# Reading the interface of a minibinder for a DUF559 protein

A tryptophan on a loop marks the binding site of the target, a DUF559 domain-containing protein from Curtobacterium. The binder is a 74-residue minibinder with three helices. All structures here are computed, and each edit's effect is inferred from the modelled interface rather than measured.

Target sequence: MISHESAVAMLGLPWLGEFPTHVVATDPRRATGQRRAHLQKVGGAGRPIACASVGGLPVTTLVVTGVDVALRASFRTAVVVLDAVLARGVPQDALLAELRSREPRPRASTRARRAIEFADAAADSPGESVARLCWAEAGFPPPVLQQEFRDAAGLIGRVDFWFEDAGVVVEFDGLVKYRDRTMRAGRSPERVVIDEKLREDRLRAHRHVRRVVRVTWPDVEPGGNGPAALEAAGVRRVR

Starting binder: MSDDEAEELFLKVLNKFLPVRGSMAWRGKLYTSEEVEKAREEVISELREARKRLAGFPELASEVDALIQILEAA

Binder helix 1 makes most of the starting contacts, reaching from target R36 past A9 and M10 to that tryptophan, W15. Helix 2 meets target D180 and R181, and helix 3 lies against target G55 and L57. Every edit is made in the binder, and each candidate is compared with the current lead, initially the starting design.

## I70->L

Q: What follows when isoleucine 70 in helix 3 becomes its isomer, leucine?

A: The candidate ranks about the same, so the lead is unchanged. Either side chain only grazes target V54, which probably leaves little for the change in branching to affect.

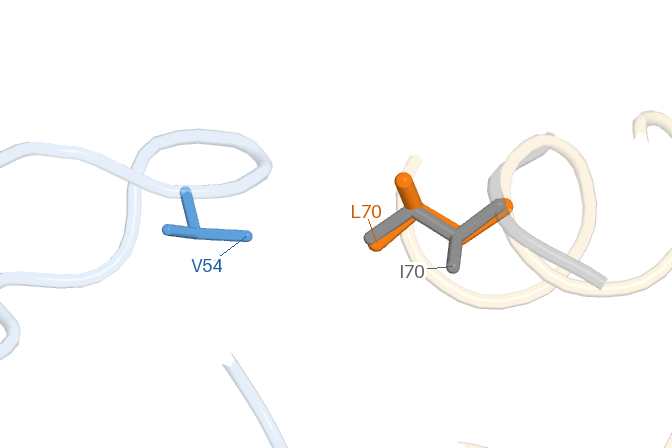
I70->L beside target V54, with the old side chain in gray, the new one in orange and the target in blue. Throughout, dashed lines are the polar contacts of just the one model drawn; the text follows the consensus of the predictions, so the two can differ.

## L18->V + L67->A

Q: How does the design fare with two leucines shortened, in helices 1 and 3?

A: Predicted affinity falls, and the pair is dropped. Binder L18 rests against target S6, A9 and M10, whereas valine reaches only S6. Alanine at 67 gives up a marginal contact with target L57. Lost nonpolar packing at 18 seems the likelier cause, though the edits are not tested separately.

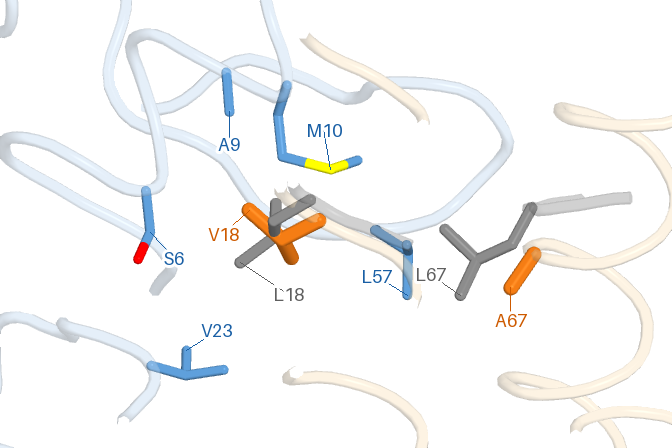
L18->V + L67->A with target S6, A9, M10, V23 and L57.

## P19->Y

Q: What is the effect of tyrosine in place of the proline in helix 1?

A: The edit is predicted to be tolerated, with no gain, and proline stays. Both residues lie against target F19, and the aromatic ring finds no additional partner.

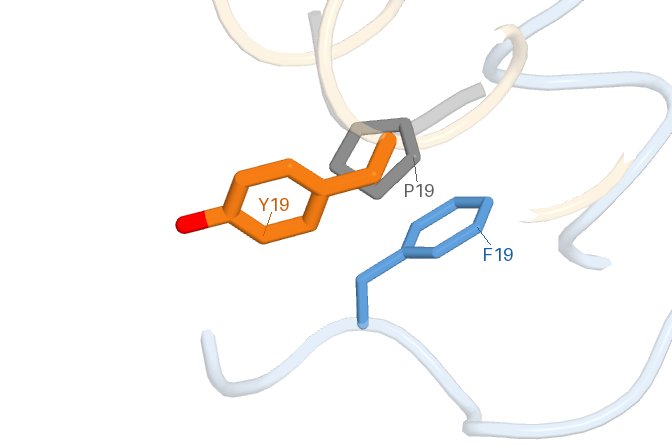
Binder edit P19->Y next to target F19.

## F17->P + E34->M

Q: What happens with a proline at 17 in helix 1 and a methionine at 34 in helix 2?

A: This candidate ranks far lower and is set aside. In the current lead, F17 contacts target M10 and E34 forms a salt bridge with target R181. The candidate cannot be placed reliably on the target, so its contacts are unknown. Proline may distort the helix, and methionine cannot pair with a charge; either or both could be responsible.

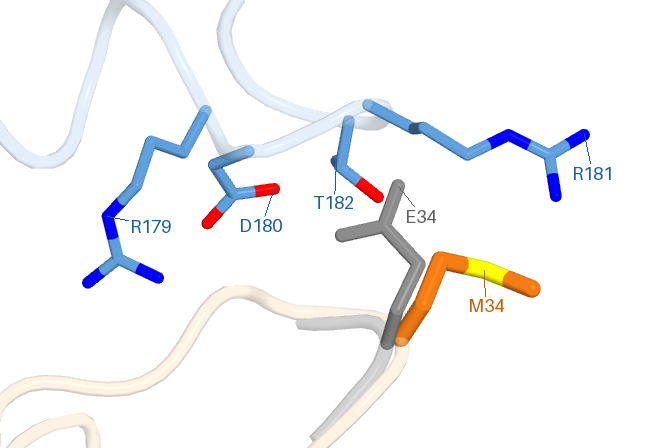
E34->M near target R179, D180, R181 and T182, with the candidate overlaid on the earlier design's pose.

## W26->N

Q: Does it matter if tryptophan 26, late in helix 1, becomes a small, polar asparagine?

A: Predicted affinity holds about steady, and the lead keeps W26. The tryptophan touches target W15, L16, P126 and W217, while asparagine meets only P14. Binder L30 picks up target W217, which may compensate, but the contacts do not fully explain why losing the ring matters so little.

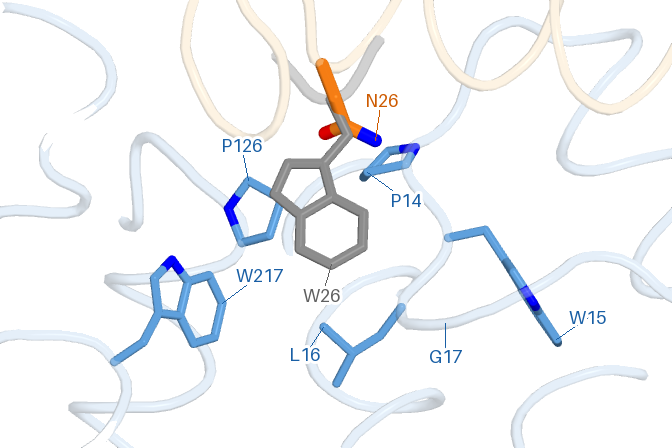
W26->N among target P14, W15, L16, P126 and W217.

## W26->F

Q: How does phenylalanine compare at the same position?

A: It ranks about level with the current lead and is not adopted. The smaller ring sits against target P14, W15 and P126, and binder L30 again reaches target W217. This part of the interface appears able to adjust to quite different side chains.

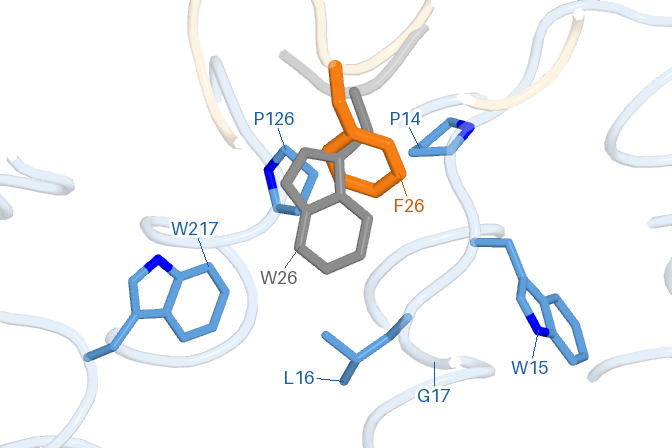
W26->F among target P14, W15, L16, P126 and W217.

## E7->W

Q: What comes of exchanging a glutamate early in helix 1 for tryptophan?

A: The ranking hardly moves, and E7 remains. Its salt bridge with target R36 gives way to a glancing contact. That charge pair seems to contribute little, as is common where water competes for surface charges.

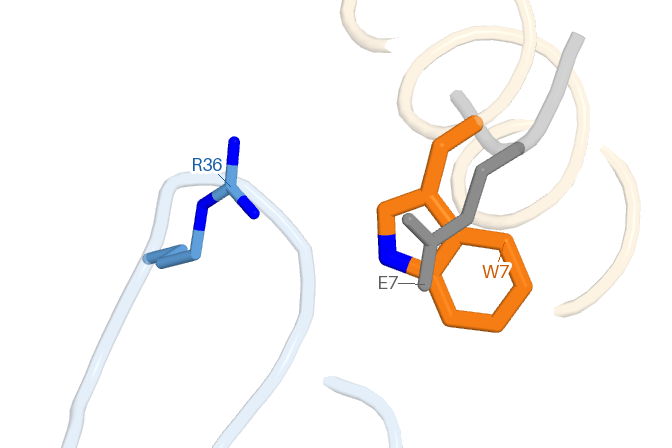
E7->W beside target R36.

## G22->I

Q: What changes when glycine 22 in helix 1 becomes isoleucine?

A: Predicted affinity rises sharply, and this candidate becomes the current lead. Glycine, lacking a side chain, scarcely reaches target A9 and F19. Isoleucine nestles against target V8, A9, W15 and F19. It probably fills a vacant hydrophobic space, shielding those residues from water, and replacing a flexible glycine may also steady the helix. The gain comes despite the loss of a salt bridge between binder E35 and target R179.

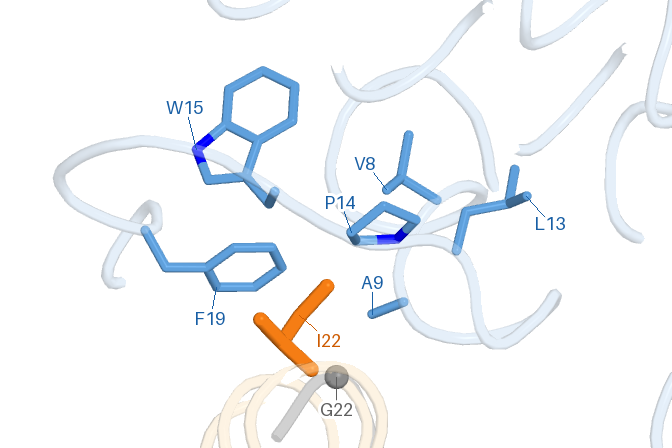
G22->I with target V8, A9, L13, P14, W15 and F19.

## S33->R + I70->Y

Q: How do arginine at 33 in helix 2 and tyrosine at 70 in helix 3 perform together?

A: The candidate is predicted to bind more weakly, so neither edit is kept. Binder S33 hydrogen-bonds to target D180 and T182; arginine merely leans on D180, forming no salt bridge despite its opposite charge. Tyrosine loses the faint contact with target V54. The missing hydrogen bonds are a plausible cause, although a cost from tyrosine cannot be excluded.

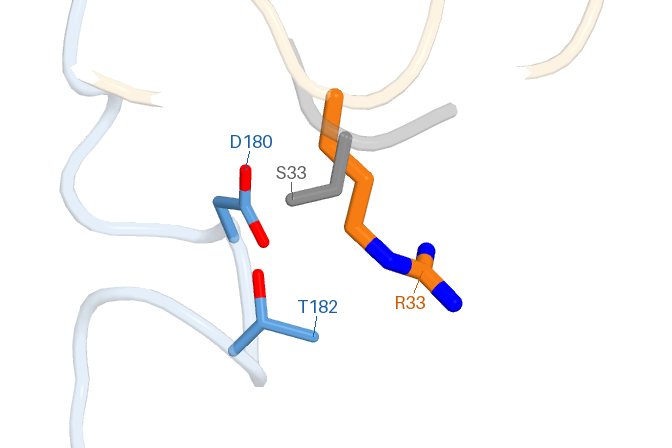
S33->R beside target D180 and T182.

## L18->K

Q: What does lysine do in place of leucine 18, in the middle of helix 1?

A: It is predicted to be severely damaging, and leucine stays. L18 contacts target S6, A9, M10 and F19. Lysine hydrogen-bonds to target S6 and the backbone of H22, but loses M10. The new bonds probably cannot repay the cost of drawing a charge out of water into a largely nonpolar patch.

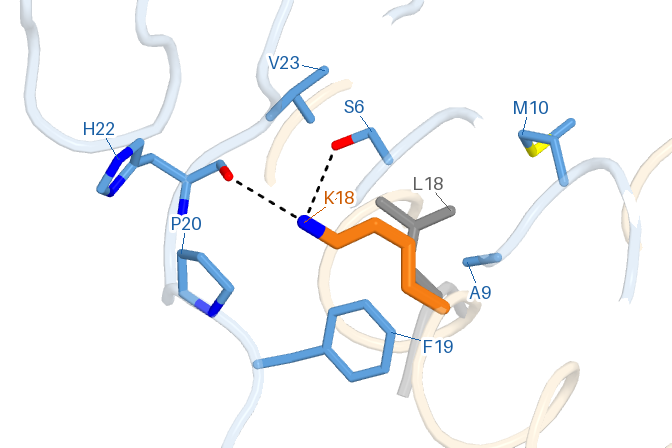
L18->K among target S6, A9, M10, F19 and H22.

## R21->H + G28->L

Q: What results from histidine at 21 in helix 1 plus leucine at 28 in the following loop?

A: Predicted affinity falls steeply, and the current lead stands. Binder R21 packs against target A9, whereas histidine hydrogen-bonds to that residue's backbone. G28 only skims target V176, K177, D180 and M183, while leucine settles on M183. These contacts do not explain so large a drop. The loop may need glycine's backbone freedom, but neither edit is tested alone.

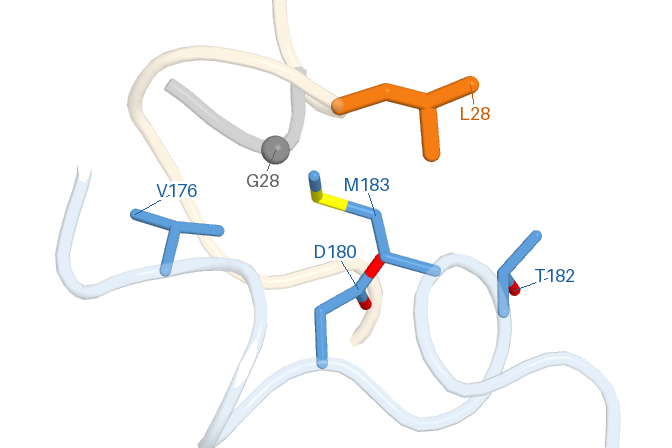
G28->L near target V176, D180, T182 and M183.

## N15->A

Q: How does trimming asparagine 15 in helix 1 to alanine affect the design?

A: The candidate is predicted to bind more tightly and takes over as the current lead. Asparagine touches target T21 and H22 and hydrogen-bonds to their backbones; alanine simply rests on H22. Lost bonds would not explain a gain. Alanine's strong helix preference, or the removal of a polar group that is costly to bury, may outweigh them.

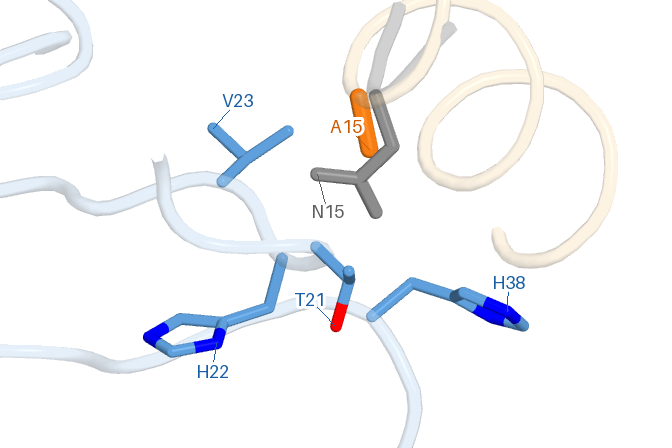
N15->A with target T21, H22, V23 and H38.

## L18->A + W26->M

Q: Where does a candidate rank with alanine at 18 and methionine at 26, both in helix 1?

A: It ranks lower and is not carried forward. Of leucine's target partners S6, A9, M10 and F19, alanine retains only F19. Methionine lies against target P14, W15 and P126, without the hydrogen bond that W26 now makes to the backbone of target G12. Since position 26 accepts other edits in the starting design, the shrunken side chain at 18 is the stronger suspect.

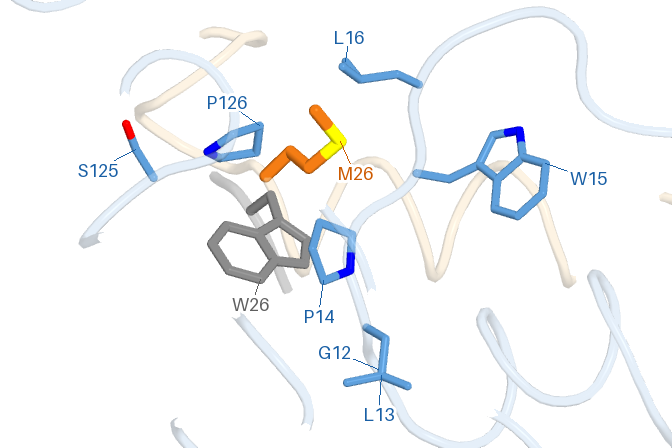
W26->M among target G12, L13, P14, W15 and P126.

## K29->E + E63->Q

Q: What follows from reversing the charge at loop position 29 and neutralizing position 63 in helix 3?

A: Together the edits are predicted to be advantageous, and both join the current lead. Binder K29 forms a salt bridge with target D124 and touches S125. Glutamate instead hydrogen-bonds to target S125 and the backbone of G127, and fits against P126. Position 63 contacts target L57 either way. A carboxylate accepts hydrogen bonds well from hydroxyl and backbone NH groups, which may explain the gain, but the credit belongs to the pair.

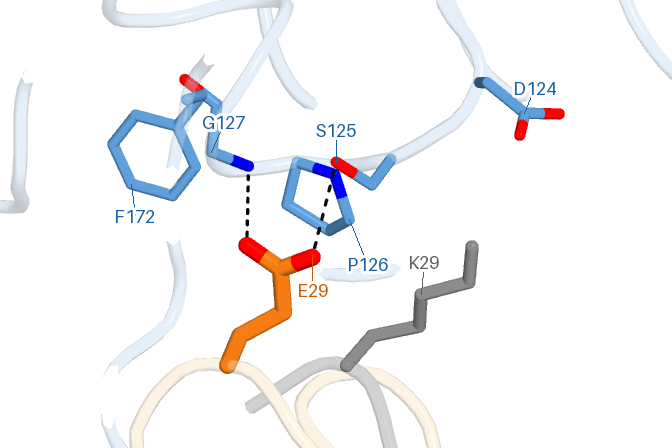
K29->E with target D124, S125, P126, G127 and F172.

## L14->Y + G28->M

Q: What is the outcome with tyrosine at 14 in helix 1 and methionine at loop position 28?

A: Predicted affinity falls, and both edits are discarded. Tyrosine keeps leucine's contact with target V23 and adds I2 and M10. Methionine presses on target D180 and M183, which glycine only brushes. Elsewhere contacts shift both ways, with binder F10 losing target L57 and binder T32 losing target V176. Added bulk may disturb the fit, though which edit is responsible remains unresolved.

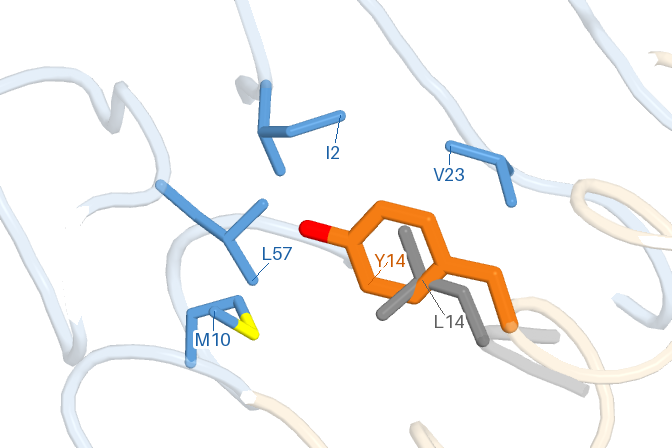
L14->Y among target I2, M10, V23 and L57.

## Q63->Y

Q: How does tyrosine compare with glutamine at 63 in helix 3?

A: The edit is predicted to be tolerated but brings no advantage, so Q63 stays. Tyrosine keeps the contact with target L57 and extends to G56. The extra surface apparently counts for little.

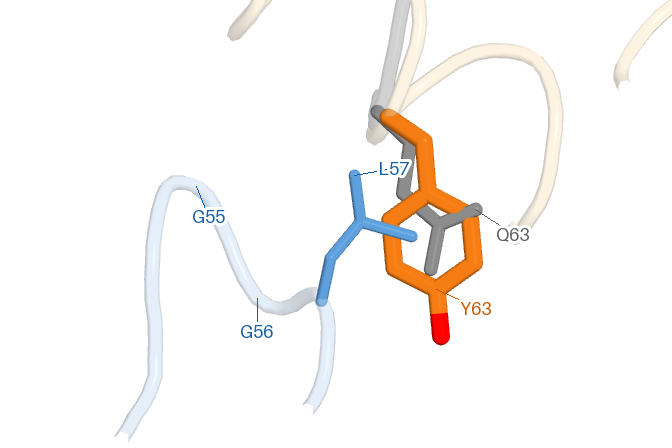
Q63->Y beside target G55, G56 and L57.

## The final design

The best design overall carries G22->I + N15->A + K29->E + E63->Q. It ranks far higher than the start, and its interface is predicted with confidence.

Final sequence: MSDDEAEELFLKVLAKFLPVRISMAWRGELYTSEEVEKAREEVISELREARKRLAGFPELASQVDALIQILEAA

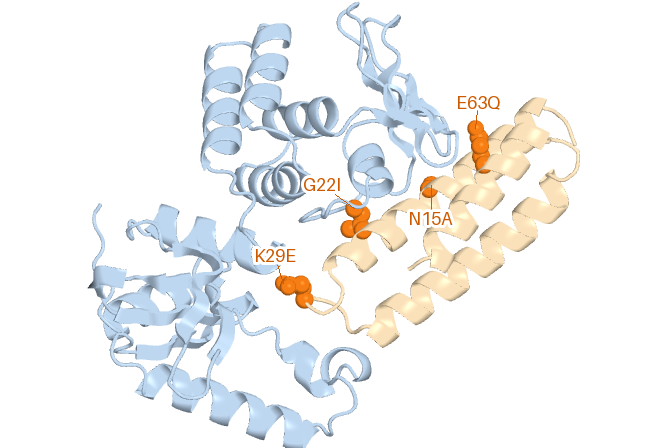
The whole final complex, with the target in pale blue, the binder in pale orange and side chains that differ from the start as orange spheres.

## What this target wants from a binder

Above all, the predictions favor a nonpolar face on binder helix 1. Isoleucine at 22 covers target V8, A9, W15 and F19, and leucine at 18 spans target S6, A9, M10, F19 and V23. Binder L11, L14 and F17 extend that face, and at 15 alanine is preferred to asparagine.

Beyond that helix, the favored design uses hydrogen-bonding side chains: glutamate at 29 for target S125 and G127, and serine at 33 for target D180. Support for both comes only from paired edits. Binder positions 7, 19, 26, 63 and 70 are insensitive to the single edits tried.

The predictions argue most directly against lysine at 18. Paired edits also suggest avoiding a smaller residue at 18, bulk at 14 or 28, proline at 17, and replacement of binder R21, S33 or E34. Extra contacts alone do not assure a higher rank; the models favor side chains whose size and polarity match the patch they meet.